Binder design against a PIN domain protein from Streptosporangiaceae

The target is a PIN domain-containing protein from Streptosporangiaceae, and the sequence used may be a single domain of it. The site is a largely helical, largely nonpolar surface with arginines along one side.

Target sequence: MSVPDPVLGRGLVLDVSTVRLHLSGDVYTAAMIGAALEYERPLVIPALVLVQAYREAVPGPARMRLVGLVSVVTEPDLSDEVSRATARDIGTVCQLAGVEDLSIGHALWTALERRNQPDPLYDWAIVTEYPEVYRKVAPTVPTGWR

Starting design, a 63-residue minibinder: LIREAVRFYLPIYEKIPPEDIEDPEDFREALQEVRELAKALSEEEQKEVEKKIEEIKKKLELL

Structure prediction before any mutation:
Amino acid sequence: MSVPDPVLGRGLVLDVSTVRLHLSGDVYTAAMIGAALEYERPLVIPALVLVQAYREAVPGPARMRLVGLVSVVTEPDLSDEVSRATARDIGTVCQLAGVEDLSIGHALWTALERRNQPDPLYDWAIVTEYPEVYRKVAPTVPTGWR
Amino acid sequence: LIREAVRFYLPIYEKIPPEDIEDPEDFREALQEVRELAKALSEEEQKEVEKKIEEIKKKLELL
Repeated sequence: MSVPDPVLGRGLVLDVSTVRLHLSGDVYTAAMIGAALEYERPLVIPALVLVQAYREAVPGPARMRLVGLVSVVTEPDLSDEVSRATARDIGTVCQLAGVEDLSIGHALWTALERRNQPDPLYDWAIVTEYPEVYRKVAPTVPTGWR
Repeated sequence: LIREAVRFYLPIYEKIPPEDIEDPEDFREALQEVRELAKALSEEEQKEVEKKIEEIKKKLELL
């Protein structure tokens, strides 16, 4: 006696391009992060996206924007560890997508892993400036803030 | 759009653990950028932003 699930709200995986916009002070990105927090939508930053972001966040306001963002993301620690199996999957995703940027593979893997959980709570999406990169490999994974 | 951004920068900055602030001057500069954004808002909203910035700076003085 299962009933159809209600339409799920989006959980948001932030890829490296989105985090770069935040580091640069992009007003739209800041507003959308704030809206997601206000509506209690989870925000996740994969560990390899964080590695790249800390590498790029020069001292000054960009660094403080990154530190502030990390303080409010919902589950950054899901991405804090890259096991042997996760490393294999991330590498495989990068190979299939034809990208050298490991952070892109980690973002896609994160969204897929969460979408494949039993009884998912959210319609997990990847927030990115370059949705075509992800759509080529995983056309069923939504992209964008909405 | 600017109002929404200012409203969310300040709570984000307020939540930063003091030990994560590597250089307080960088943090003051980030707060100054929020103050510059807030100039597009009403005078009443600018006062609210100033009040919040001073509260956050008080947190810095505990480092």

The binder's first helix lies along the target's V27 to G34 stretch and reaches G68 and V72. A connecting loop and the second helix face target G60, P61, R63, M64 and R65. All structures and outcomes here come from prediction, and no binding has been measured. Each round makes one substitution in the binder and is compared with the running best, initially the starting design.

Round 1. L37->H is disfavored by the calculation. The binder's L37, in the second helix, only grazes target V27, yet with histidine the complex has no dependable predicted arrangement. So light a contact explains little, though the leucine may also support the binder's own core.

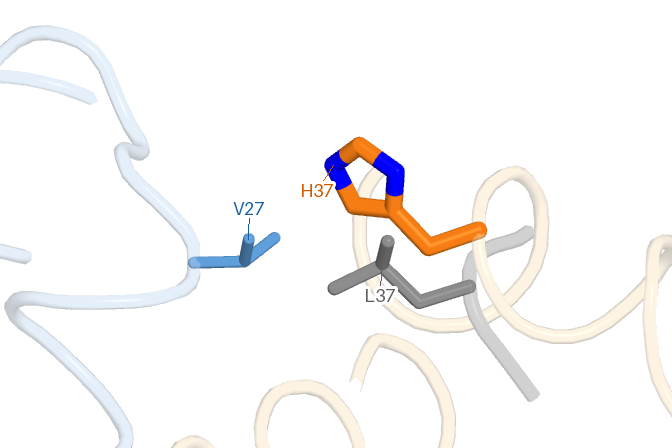
Binder L37->H beside target V27, with the old side chain in gray, the new one in orange and target residues in blue. Only one of the repeated predictions is pictured each time, with dashes for its possible hydrogen bonds; the discussion ignores those that don't recur across predictions.

Round 2. A30->Q scores below the running best. The binder's A30, also in the second helix, nestles against target P61 and M64, while the glutamine variant cannot be placed with confidence. A longer, polar side chain probably fits poorly in this close nonpolar contact.

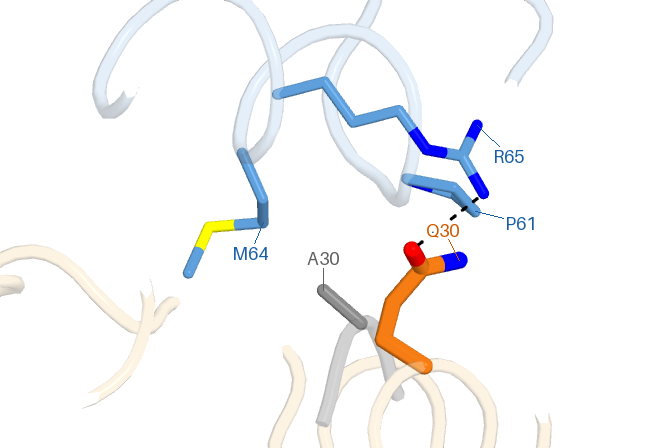
Binder A30->Q with target P61, M64 and R65.

Round 3. E29->R is predicted to be tolerated, without a gain, and is not kept. Glutamate and arginine both rest against target P61 from the second helix. The contact survives charge reversal, which suggests that it relies on the side chain's hydrocarbon stem.

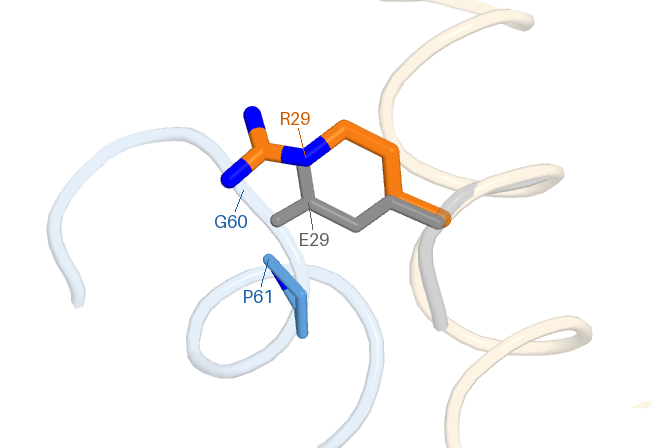
Binder E29->R with target G60 and P61.

Round 4. E29->L leaves predicted affinity about the same, so glutamate stays. Leucine also lies against target P61. With acidic, basic and nonpolar residues faring alike, the position appears permissive.

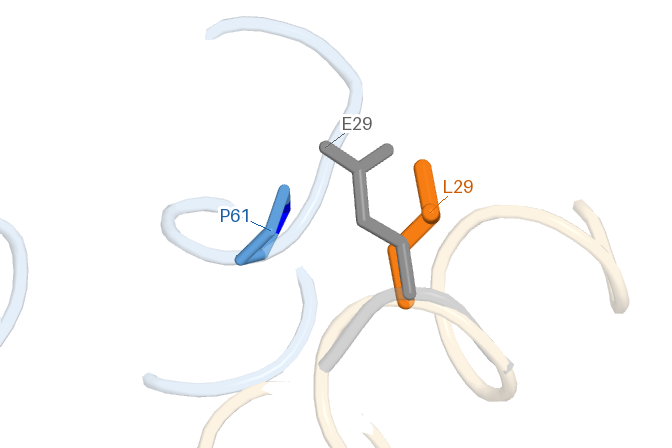
Binder E29->L next to target P61.

Round 5. Y9->M scores level with the running best and is set aside. In the first helix, tyrosine touches target A30 and R65. Methionine keeps only A30, while binder F8 picks up target A31. A sizeable nonpolar side chain seems an adequate replacement for the ring.

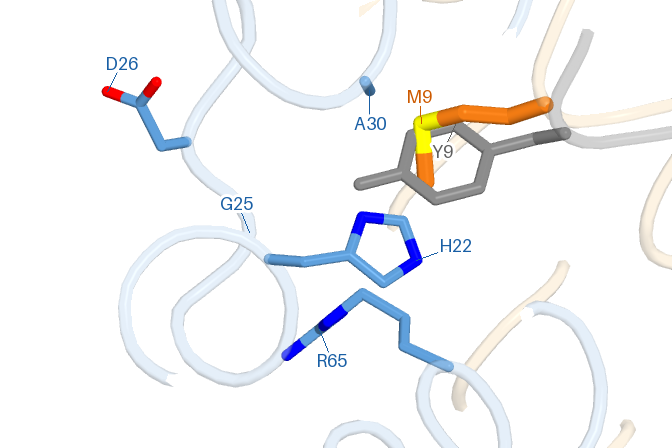
Binder Y9->M among target H22, G25, D26, A30 and R65.

Round 6. D26->F is expected to reduce affinity. Near the start of the second helix, the binder's aspartate hydrogen-bonds to the backbone of target G60 and lies against G60 and M64. Phenylalanine leaves the binding mode uncertain, perhaps because its ring is too bulky so near the target's backbone.

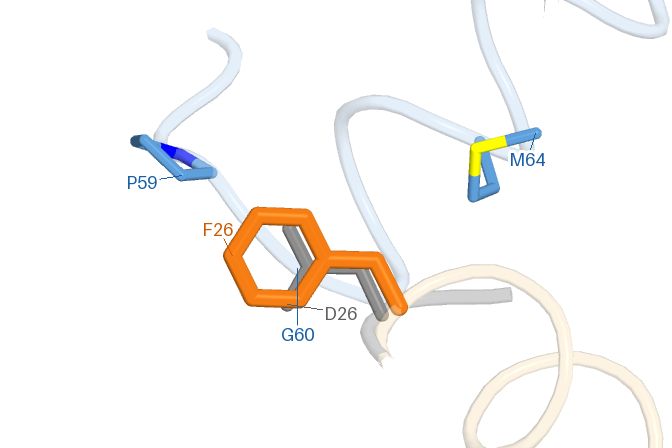
Binder D26->F with target P59, G60 and M64.

Round 7. D26->Q makes a poorer predicted binder. Glutamine can form hydrogen bonds, but the aspartate's seat against target G60 and M64 gives way to an unreliable placement of the binder. Both replacements are larger than aspartate, pointing to limited room.

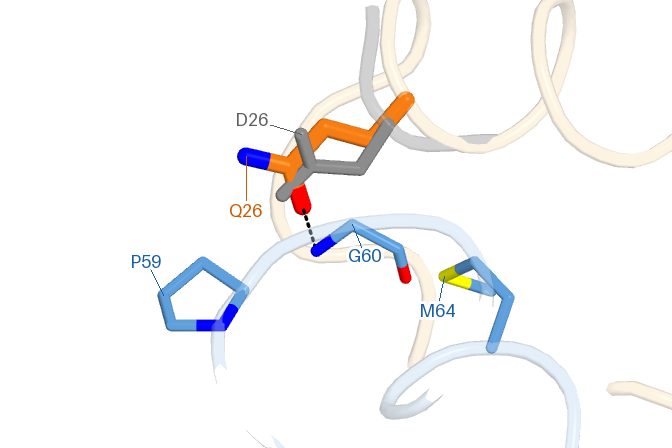
Binder D26->Q with target P59, G60 and M64.

Round 8. I16->K is predicted to be severely damaging. From the loop after the first helix, isoleucine covers target V67 and G68, and with lysine no convincing complex emerges. That nonpolar patch would probably offer a charged group little compensation for leaving water.

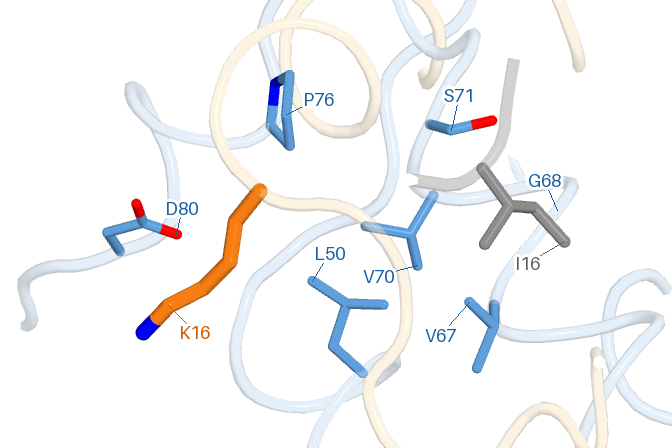
Binder I16->K laid onto the earlier design's pose, near target V67, G68, V70 and S71.

Round 9. L1->K is neutral in the calculation and is not adopted. The terminal leucine touches target V27, Y28 and A31, and lysine retains Y28 and A31. Binder F8 meanwhile trades target E38 for H22, A30 and I33. At the chain's end, lysine can plausibly keep its charge in solvent.

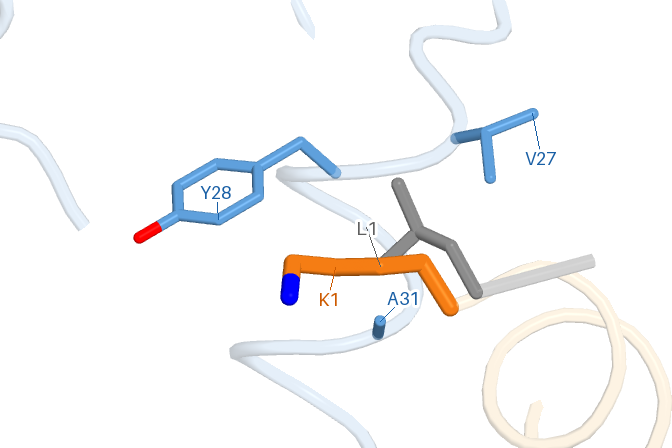
Binder L1->K with target V27, Y28 and A31.

Round 10. Y13->F is expected to enhance affinity and is carried forward as the running best. In the first helix, tyrosine lies against target R65, whereas phenylalanine meets both R65 and M64. Removing the hydroxyl likely lets the ring settle against the methionine without burying a polar group.

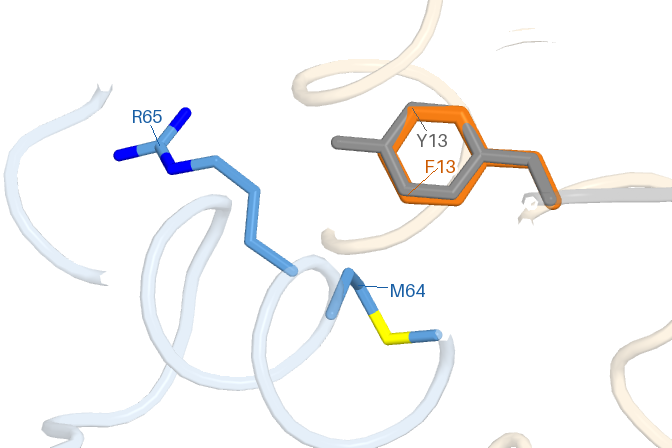
Binder Y13->F with target M64 and R65.

Round 11. A30->E scores far below the running best. The alanine's fit against target P61 and M64 gives way to a complex that cannot be modelled reliably. As with glutamine, crowding is a likely cause, and burying a charge may add to the cost despite target R65 nearby.

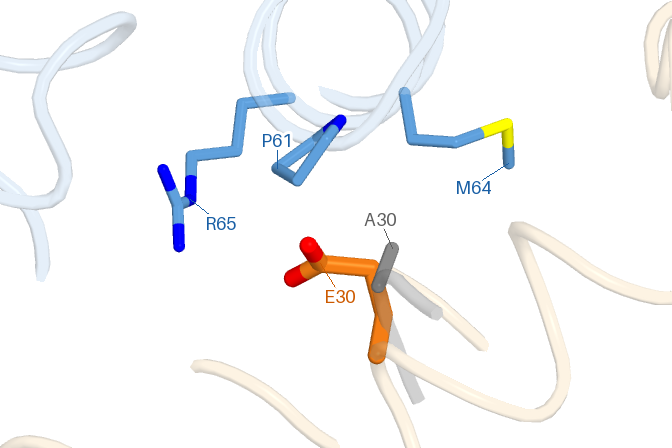
Binder A30->E with target P61, M64 and R65.

Round 12. Y9->N is disfavored in the prediction. Where tyrosine leans on target A30 and R65, asparagine merely brushes H22 and A30. Binder I12 gains target L37, but binder E4 loses target A31. Since methionine also gives up R65 without penalty, the likelier problem is too little nonpolar bulk.

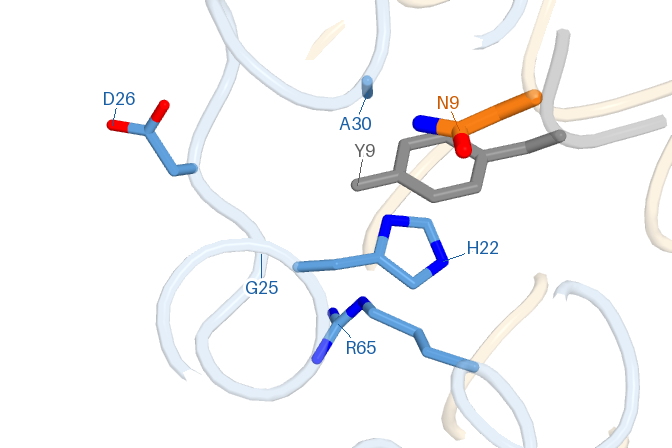
Binder Y9->N among target H22, G25, D26, A30 and R65.

Round 13. P11->Y is predicted to be highly advantageous and joins F13 in the running best. The proline has no stable contact with the target, while tyrosine reaches target L37 and V72. The ring covers more nonpolar surface, and removing a proline may also steady the first helix. This round cannot separate those effects.

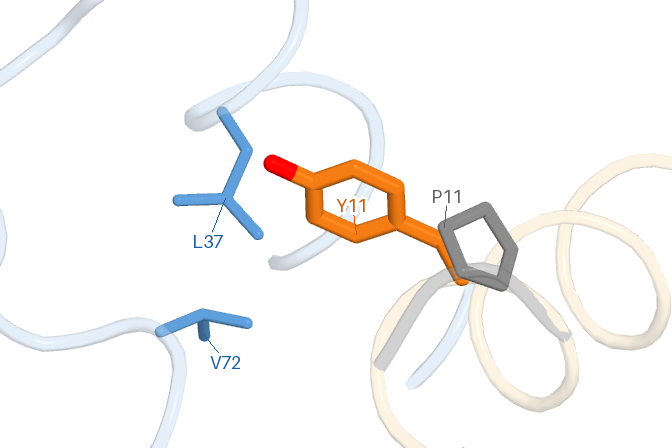
Binder P11->Y with target L37 and V72.

Round 14. D23->S is expected to reduce affinity sharply. This loop aspartate makes no persistent target contact, yet the serine variant has no trustworthy docked position. The contacts do not explain this. One possibility is that aspartate organizes the turn into the second helix.

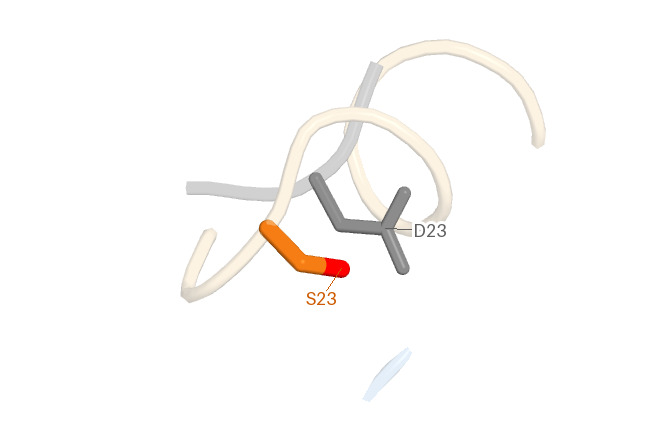
Binder D23->S laid onto the earlier design's pose, with no target residue close enough to be drawn.

Round 15. F13->P gives a much poorer predicted binder. Phenylalanine sits against target M64 and R65, but proline scarcely reaches M64. Binder Y9 shifts from target R65 toward G25 and the backbone of target D26, binder Y11 loses target L37, and binder D26 loses target M64. Proline probably distorts the helix as well as removing the ring.

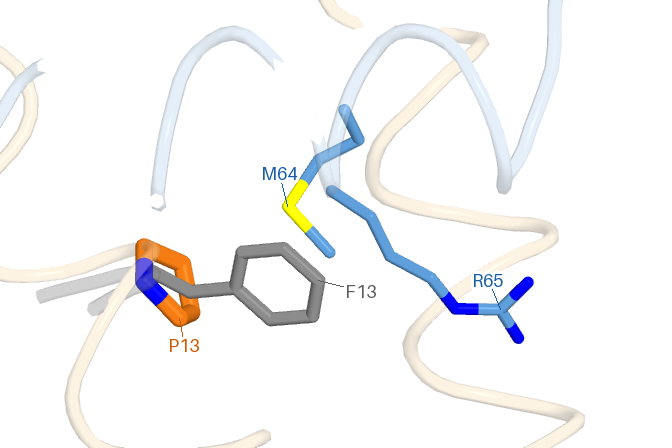
Binder F13->P with target M64 and R65.

Round 16. I12->M makes little difference to the calculation, and isoleucine is retained. From the first helix, isoleucine covers target G68 and V72. Methionine extends to H22 and R65 as well, and binder F8 gains target V72. The wider reach brings no predicted benefit, perhaps because a flexible side chain costs more to immobilize.

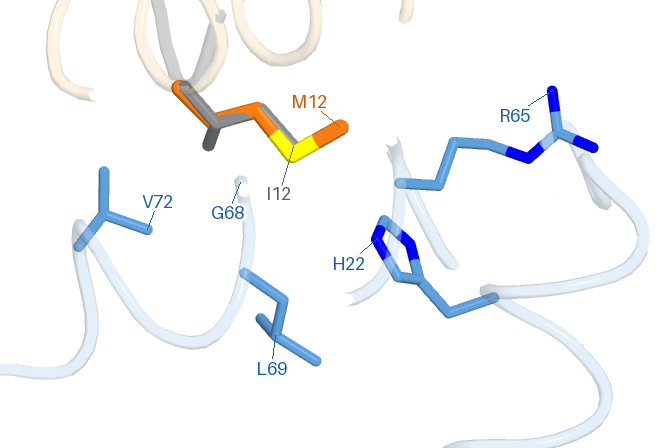
Binder I12->M with target H22, R65, G68, L69 and V72.

Round 17. E22->D is predicted to be tolerated but is not carried forward. The loop glutamate forms a salt bridge with target R63, while the shorter aspartate holds no lasting target contact. That ion pair therefore seems to contribute little, as is common near solvent.

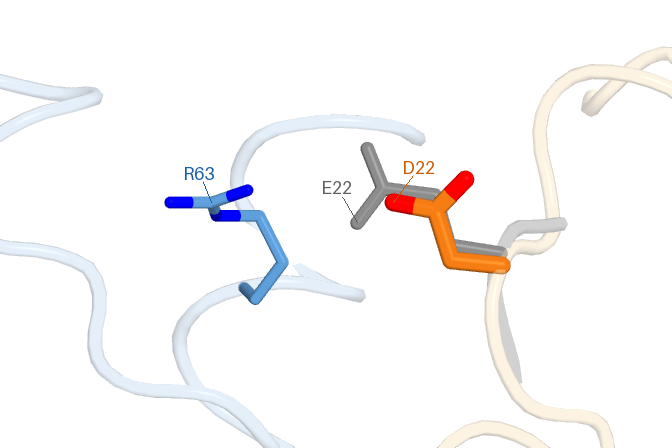
Binder E22->D beside target R63.

Round 18. F8->P is strongly disfavored by the calculation. In the running best, this first-helix ring lies among target H22, A30, I33, G34 and L37. Proline keeps only A30 and G34. Binder L1 and E4 also release target A31, and binder E22 loses its salt bridge to target R63. Lost packing and a disturbed helix probably both contribute.

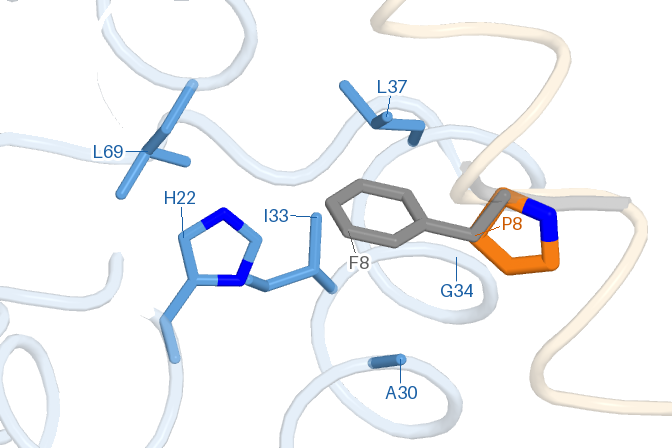
Binder F8->P among target H22, A30, I33, G34, L37 and L69.

Round 19. D26->G scores about even with the running best, which stands. Glycine gives up the aspartate's hydrogen bond and only skims target G60, P61 and M64. Binder D23 now bonds to the backbone of target G60, while binder A30 loses target M64. Alongside the phenylalanine and glutamine results, this suggests that small size matters most here, with a neighbor able to supply the hydrogen bond.

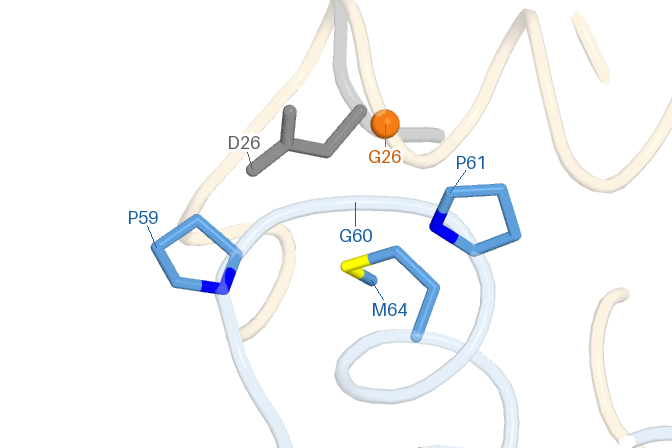
Binder D26->G with target P59, G60, P61 and M64.

The best design overall carries Y13->F and P11->Y. It is a far better predicted binder than the starting design, and its interface is modelled with confidence.

Final design: LIREAVRFYLYIFEKIPPEDIEDPEDFREALQEVRELAKALSEEEQKEVEKKIEEIKKKLELL

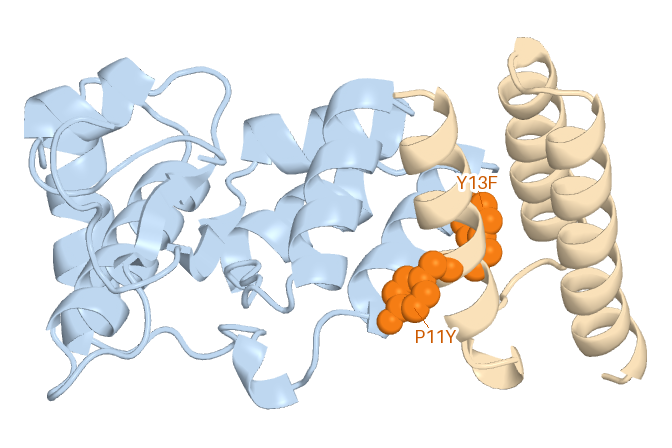
The final complex, with the target in pale blue, the binder in pale orange and the side chains that differ from the start as orange spheres.

The predictions favor a binder that presents a broad aromatic and aliphatic face from its first helix and the loop beyond. Binder F8 occupies the surface around target I33 and G34, Y11 spans target L37 and V72, and F13 meets target M64 and R65, where it outscores tyrosine. Position 9 appears to need bulk, from tyrosine or methionine. Position 12 accepts isoleucine or methionine over target G68 and V72, and position 16 favors isoleucine over lysine against target V67 and G68.

On the second helix, the calculations favor small side chains facing target G60, P61 and M64: aspartate or glycine at binder position 26, and alanine at 30. Binder positions 1, 22 and 29 tolerate the changes tried. The predictions argue against proline at 8, 11 or 13, larger residues at 26, long polar ones at 30, and asparagine at 9. They also favor keeping the binder's D23 and L37, even though these make little direct contact with the target.